# Mutating a helical minibinder against an anti-sigma factor antagonist

A serine at the start of a helix sat in the middle of the binding site on this target, an anti-sigma factor antagonist from Actinomycetota. Acidic loops lay to one side of it, and small residues, hydrophobic side chains and arginines to the other.

Target sequence: MTPRARRMGPSRTAARRWSHRARPSDDVGGEMLEIQVEQSDDYTVCRPVGELDAYTVNQFRETLASFAGVPRLVIDLSLVPFMDSAGLGALIGGIRRARENDGEVAVACNRPTLTRLLHTTGFDRIVEVTETLDGAIDAVQAAGSPRD

Starting binder, 76 residues: SKRREARRLQEEFTDAVLAVYDDPGLSREEKERRNEEIFEEYIPRLEEILGPESFEPLKEDLREVLFAFREMLKLQ

Modelled complex:
């Protein structure tokens, strides 16, 4: 009997179906944050696109608050070129609220500067941080076993 | 610009908090006290730049950063 190797097909991120939170289509106004969302029966992915700072963070915080009750939340920072303490605080608050509702949370971050910030602050000791979205999805699925 | 100035102040805030966290000469209680002092120094300056409309949620965001550092100190 030959052991069957586990085989992953082509990247699933290329085929993901994203929905977008509405953002005003103002001609020049302040920069608004685009947030891409994927919701499935098993997990939710929140993927902000653009810089997370004091001018954009309210939308990110509100979006994370809307997912406080989901069982498995992935926050994908791969499209965030810059994040300051406002962004970090909103991220932490969203994770804490999700965990207070028994949710599992992981963060995908592929940028060395952001990854170093998360590591230096010890953030990666309170939440799983992976380099890829698929890694973060695996993390919330492994940690969020329904055997409770 | 106000946006760039706010980012600079928040970078200074983060650096100050990290410096306290990394200081082996401070007890946990001293680190917590120093971080509260840092918070109280930076909050009014950020409020002045950003205006009051969005400031209260930002204040809570920065408190979440301090909370995370406090939890990290407990894990040591």
């Amino acid at each position: 009997m030959t052991p069957r190797a586990r085989r992953m097909g082509p990247s699933r991120t290329a085929a993901r179906r994203w929905s977008h939170r509405a953002r005003p289509s103002d001609d020049v106004g302040g920069e608004m944050l685009e947030i891409q969302v994927e919701q499935s029966d098993d997990y939710t992915v929140c993927r902000p696109v653009g810089e997370l700072d004091a001018y954009t963070v309210n939308q990110f915080r509100e979006t994370l608050a809307s997912f406080a009750g989901v069982p498995r939340l992935v926050i994908d920072l791969s499209l965030v070129p810059f994040m300051d303490s406002a962004g970090l605080g909103a991220l932490i608050g969203g994770i804490r609220r999700a965990r207070e509702n028994d949710g599992e949370v992981a963060v995908a971050c592929n940028r060395p500067t952001l990854t170093r910030l998360l590591h230096t602050t010890g953030f990666d000791r309170i939440v799983e941080v992976t380099e890829t979205l698929d890694g973060a999805i695996d993390a919330v699925q492994a940690a969020g076993s329904p055997r409770d | 610009s106000k946006r760039r100035e706010a980012r600079r102040l928040q970078e200074e805030f983060t650096d100050a908090v990290l410096a306290v966290y990394d200081d082996p000469g401070l007890s946990r209680e001293e680190k917590e006290r120093r971080n509260e002092e840092i918070f109280e120094e930076y909050i009014p300056r950020l409020e002045e730049i950003l205006g009051p409309e969005s400031f209260e949620p930002l204040k809570e965001d920065l408190r979440e950063v301090l909370f995370a550092f406090r939890e990290m100190l407990k894990l040591q």

The binder approached the site mainly through its first and third helices. Each design was made from the best sequence so far, called the parent sequence, and compared with it. All structures and binding effects described here were computed, and would need experiments to confirm them.

## Design 1: R7K

R7K, in binder helix 1, came out behind in the prediction. The arginine had formed salt bridges with target E51 and D53 and rested against F82, whereas the lysine variant could not be placed reliably. Lysine keeps the charge, so arginine's broad guanidinium group probably mattered for spanning both acids.

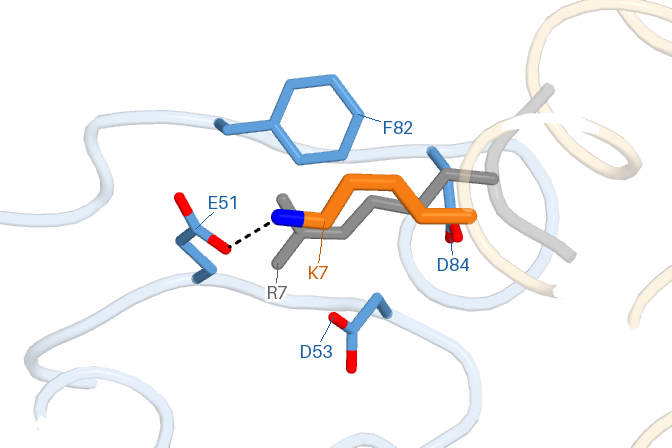
R7K beside target E51, D53, F82 and D84, with the old side chain gray, the new one orange and target residues blue. Throughout, dashed lines are the polar contacts of just the one model drawn; the text goes by what most predictions agree on, which may be fewer bonds.

## Design 2: D61L

D61L, in helix 3, was predicted to weaken binding. The binder's aspartate had paired with target R61 and lain against A86, G89 and A90. No dependable binding mode emerged with leucine, which cannot form that salt bridge.

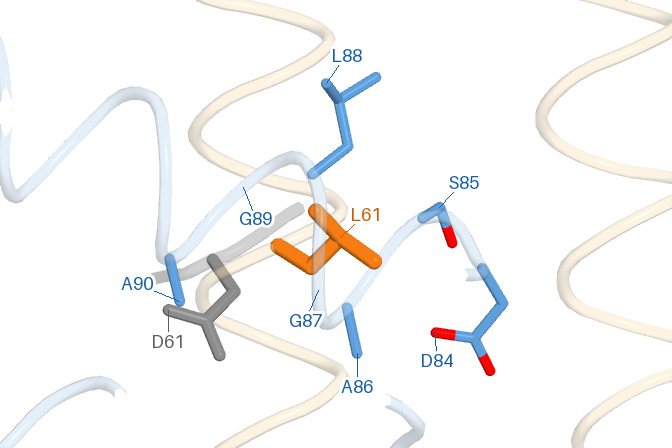
D61L overlaid on the parent's pose, near target A86, G89 and A90.

## Design 3: R3W, I49L and M72S

Together, R3W, I49L and M72S were inferior by the score. Binder R3 had made salt bridges to target E31 and D53, I49 had grazed target Y55, and M72 had covered target G122. Losing the charge pairs was a plausible cause, but the new arrangement was uncertain and no mutation was tested separately.

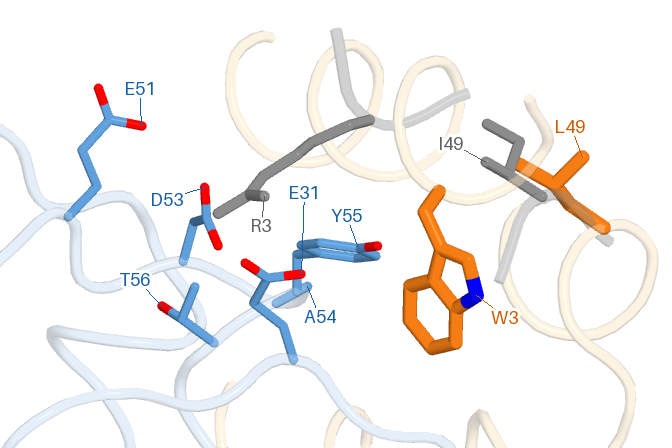
R3W and I49L near target E31, D53 and Y55.

## Design 4: K2M, P57N and E64Y

The prediction put K2M, P57N and E64Y behind the parent sequence. Binder K2 and P57 had only brushed the target, while E64 had lain along target G89, I92 and G93 and paired with R96. A bulky ring may have fitted poorly there, though the model was too uncertain to show it.

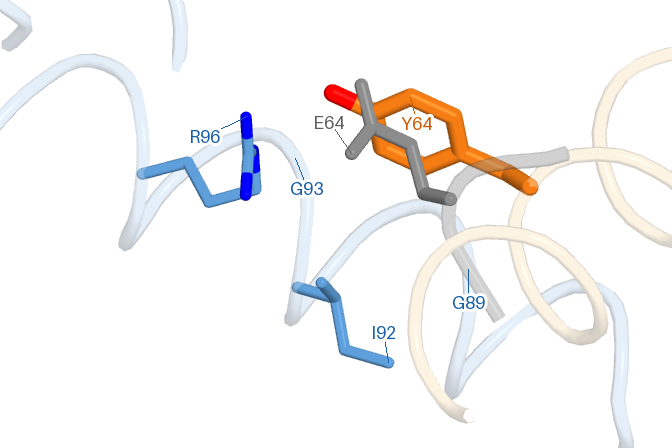
E64Y beside target G89, I92, G93 and R96.

## Design 5: F13M

By the score, F13M was inferior. The phenylalanine in helix 1 had pressed against target S85, and the variant had no trustworthy placement. Flexible methionine perhaps supported this surface less well than a rigid ring.

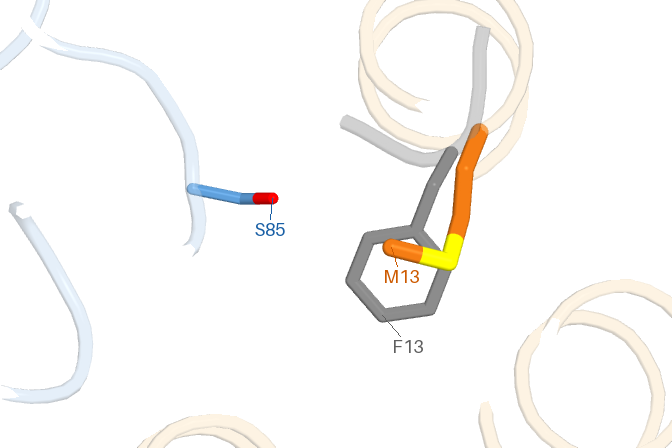
F13M superimposed on the parent's pose, beside target S85.

## Design 6: L58E, D61G, L62V and E64Q

Combining L58E, D61G, L62V and E64Q was predicted to weaken binding. The binder's leucines had contacted target A54, S85 and A86, and its acids had paired with target R61 and R96. With much of this face of helix 3 altered and no clear complex, the cause could not be narrowed down.

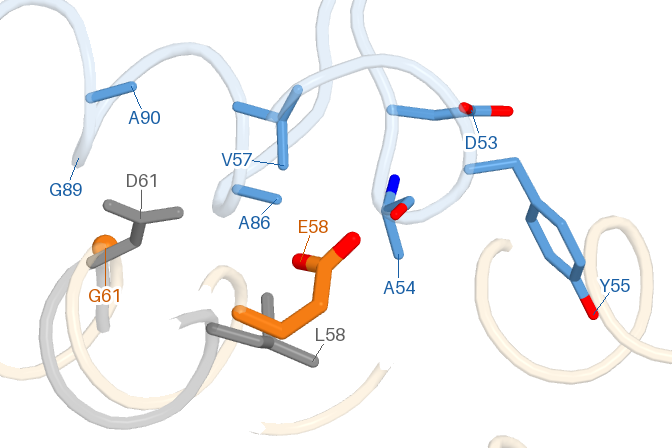
L58E and D61G overlaid on the parent's pose, near target A54, A86, G89 and A90.

## Design 7: A68M

A68M came out far ahead in the prediction. Alanine in helix 3 had scarcely reached target I92, whereas methionine nestled against I92, T121, F123 and I126. Its long, adaptable side chain apparently filled a largely hydrophobic patch that had been left vacant. This design became the parent sequence.

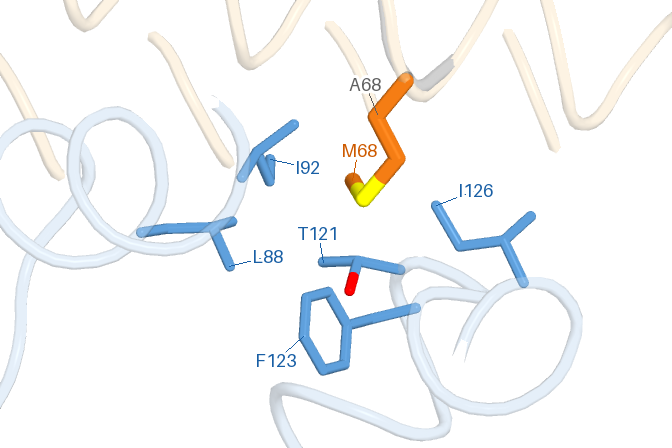
A68M among target I92, T121, F123 and I126.

## Design 8: D61P

D61P was predicted to weaken binding greatly. It removed the acid facing target R61, and no reliable pose was found. Proline also lacks a backbone amide hydrogen, so it may have distorted helix 3.

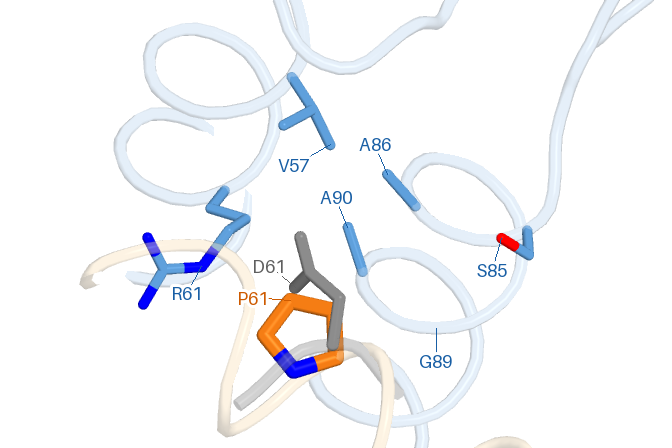
D61P near target R61, A86, G89 and A90.

## Design 9: D61E

D61E fell far behind in the prediction. Glutamate kept the salt bridge to target R61 and the packing against A86, G89 and A90, and added a hydrogen bond to the A90 backbone. These contacts did not explain the loss.

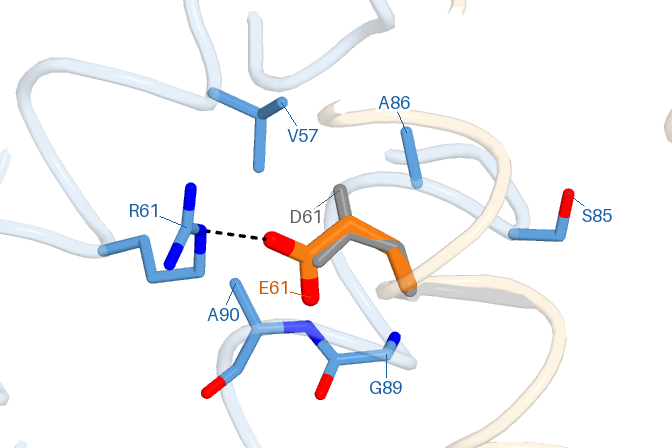
D61E beside target R61, A86, G89 and A90.

## Design 10: V65H

V65H was far inferior by the score. Valine in helix 3 had rested on target L88; histidine kept that contact and hydrogen-bonded to target S85. Elsewhere, binder E11 gained contact with target F82, while binder R7 lost its packing against target D53. The larger side chain may have shifted how the binder sat.

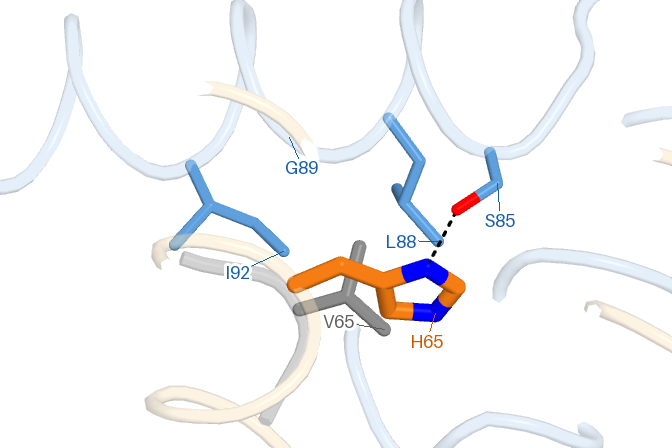
V65H beside target S85 and L88.

## Design 11: T14Q, D61E and M72L

Jointly, T14Q, D61E and M72L were predicted to strengthen binding, and all three entered the parent sequence. Binder Q14 hydrogen-bonded to target S85, which threonine had hardly reached. E61 kept its salt bridge, adding contact with target V57 and a hydrogen bond to the target A90 backbone, while L72 stayed on target G122. Binder R3 lost its backbone hydrogen bond with target Y55, and binder L18 loosened from target T120.

Because D61E alone had fared badly, its companions presumably compensated for it or changed its setting, though neither was isolated.

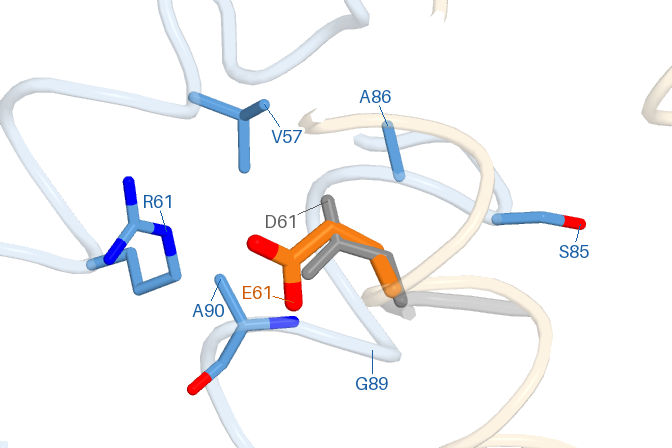
D61E near target V57, R61, A86 and A90.

## Design 12: L58K, E64D and V65A

With L58K, E64D and V65A, the design came out far behind in the prediction. It put a charge where leucine had met target A86, shortened the acid paired with target R96, and trimmed the side chain on target L88. Any of these could have hurt, and the binder's position was unresolved.

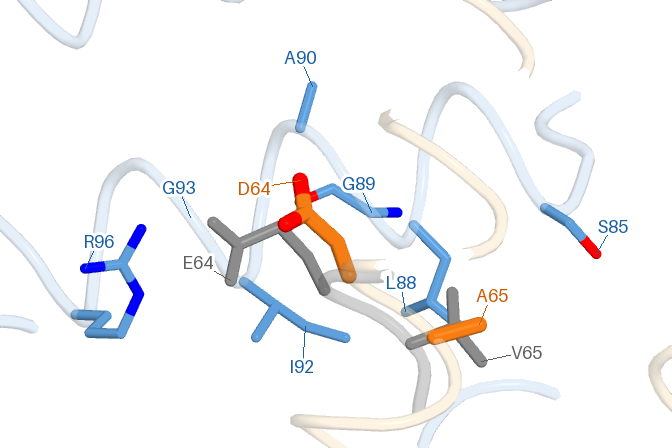
E64D and V65A laid onto the parent's pose, near target L88, I92 and R96.

## Design 13: Q10R, L62F and F67R

The set Q10R, L62F and F67R proved far inferior by the score. Binder Q10 had hydrogen-bonded to target D84 and the A86 backbone, L62 had touched target S85, and F67 had leaned on target R96. No convincing complex formed in the model; crowding near S85 and repulsion from R96 were both possible reasons.

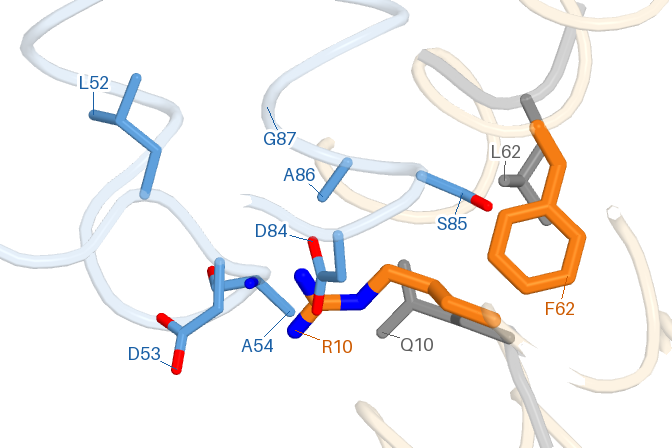
Q10R and L62F overlaid on the parent's pose, near target D84, S85 and A86.

## Design 14: V65I

V65I was predicted to weaken binding sharply. Isoleucine touched target S85 as well as L88, and binder L72 gained contact with target R125. As with V65H, binder R7 lost its packing against target D53, suggesting that even a little added bulk could be felt across the interface.

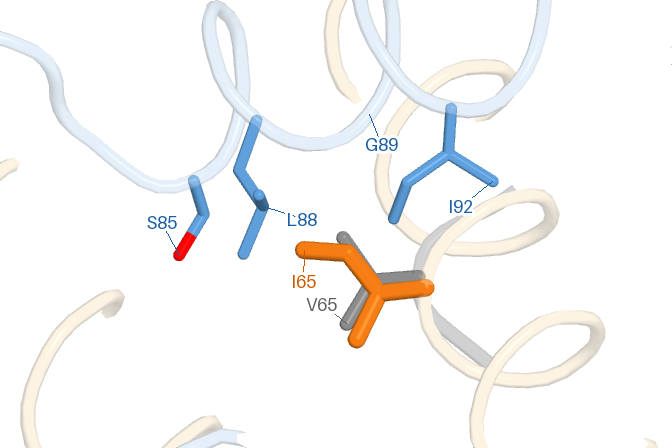
V65I beside target S85, L88, G89 and I92.

## Design 15: F55V

F55V came out about level in the prediction and was not kept. Neither side chain at this helix 3 position contacted the target steadily. Binder R3 regained its backbone hydrogen bond with target Y55, while Q10 lost its bonds to target D84 and A86, and P57 left target N58. These shifts either offset one another or mattered little.

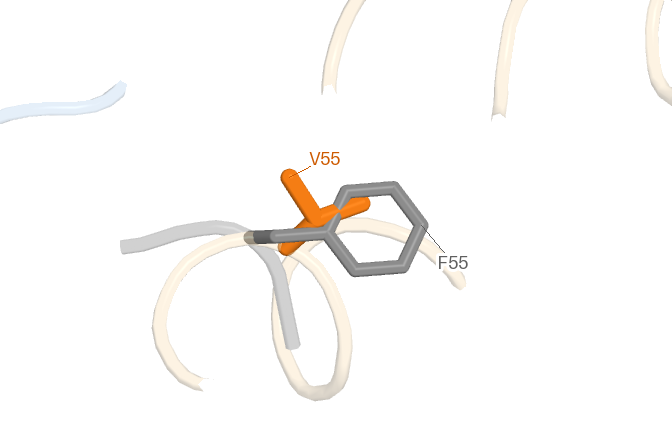
F55V, with no target residue close enough to be drawn.

## Design 16: V65F

By the score, V65F was far inferior. The ring contacted target S85 in addition to L88, and binder Q14, L18 and L58 gained contacts elsewhere. However, R7 lost its packing against target D53, Q10 its bond to the target A86 backbone, and E64 its contact with target I92. Accommodating the ring seemed to unsettle the existing fit.

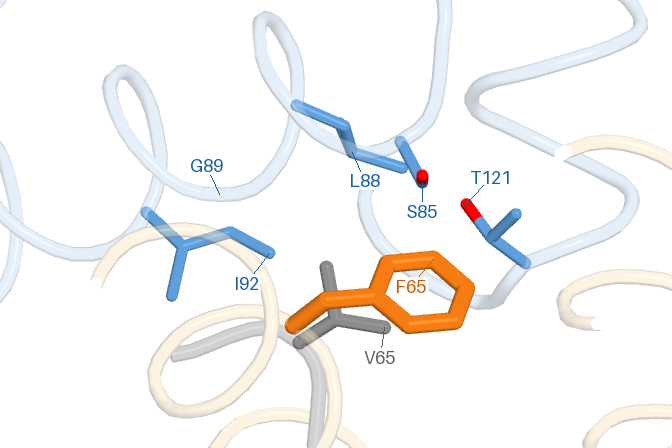
V65F among target S85, L88, I92 and T121.

## Design 17: Q10Y, L50I, L72S and L75P

The prediction placed Q10Y, L50I, L72S and L75P far behind. Binder Q10 had bonded to target D84 and A86, L50 had met target Y55, L72 had covered target G122, and L75 had skimmed target R125 and I126. The variant could not be positioned with confidence, leaving lost hydrogen bonds, reduced packing and a helix-breaking proline as candidate causes.

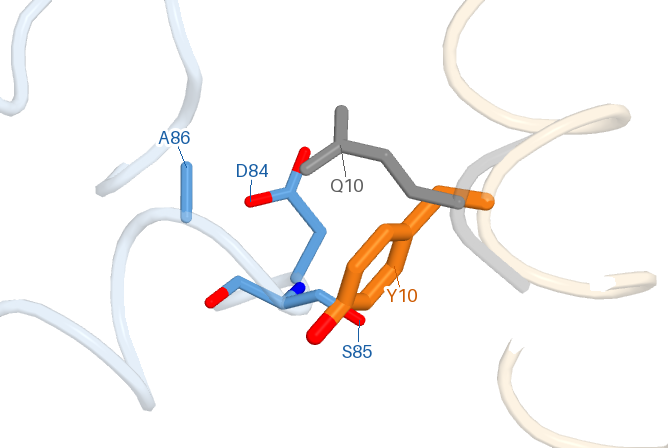
Q10Y superimposed on the parent's pose, beside target D84, S85 and A86.

## Design 18: L18Q, N35D, S54G and V65I

The combination of L18Q, N35D, S54G and V65I was superior by the score and became the parent sequence. Binder Q18 hydrogen-bonded to the backbone of target T120, which leucine had only grazed. Binder D35 and G54 made no steady target contact. I65 met target S85 and L88, and L72 reached target R125, just as with V65I alone.

This time, however, binder R7 kept its packing against target D53. The accompanying mutations may have helped accommodate isoleucine, but none could be credited individually.

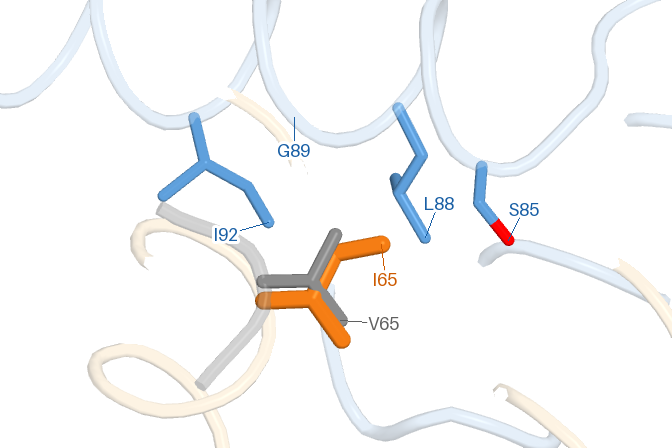
V65I near target S85, L88, G89 and I92.

## Design 19: E64L

E64L left predicted binding about unchanged and was not carried forward. Leucine still lay along target G89, I92 and G93 but gave up the salt bridge to R96. Binder F67 gained contact with target I92, and binder E61 lost its bond to the target A90 backbone. Nonpolar packing could apparently stand in for this charge pair.

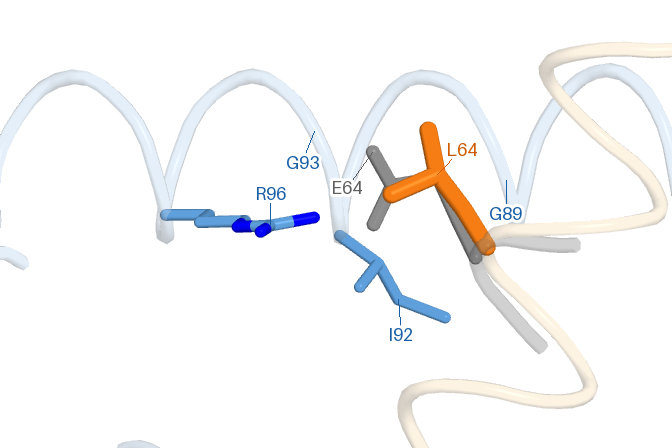
E64L beside target G89, I92, G93 and R96.

## The resulting binder

Design 18 was the best overall, carrying T14Q, L18Q, N35D, S54G, D61E, V65I, A68M and M72L. It came out far ahead of the starting binder in the prediction, with a confidently modelled interface.

Final sequence: SKRREARRLQEEFQDAVQAVYDDPGLSREEKERRDEEIFEEYIPRLEEILGPEGFEPLKEELREILFMFRELLKLQ

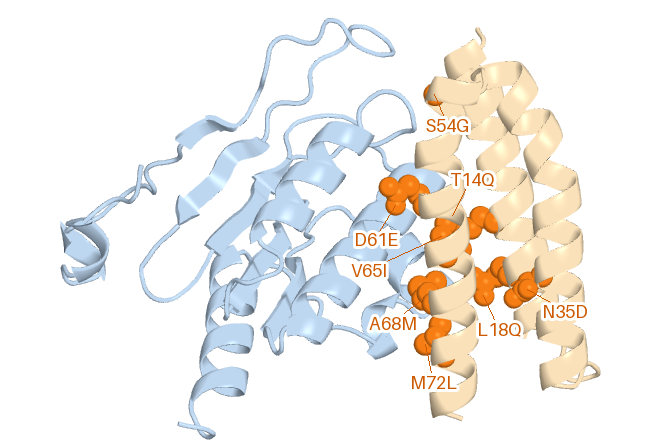
The whole final complex, with the target pale blue, the binder pale orange and side chains that differ from the start as orange spheres.

## What this target wants from a binder

The predictions most clearly favored a long hydrophobic side chain at binder position 68, where methionine reached target I92, T121, F123 and I126. Along the same helix, the best design had leucines at 58, 62 and 72, and an acid at 61 facing target R61. Position 64 accepted either glutamate or leucine, so its salt bridge appeared dispensable.

On helix 1, the predictions favored arginine over lysine at 7, against target E51 and D53, and phenylalanine over methionine at 13. The best design also kept R3 by the acidic loops and used glutamines at 10, 14 and 18 for hydrogen bonds around target S85 and T120, although their separate contributions were not established.

The predictions argued against leucine or proline at binder position 61, and against histidine or phenylalanine at 65, where a compact aliphatic side chain seemed to suit target L88. Even the conservative D61E and V65I were strongly disfavored alone, and were favored only as parts of the combinations in which they were kept.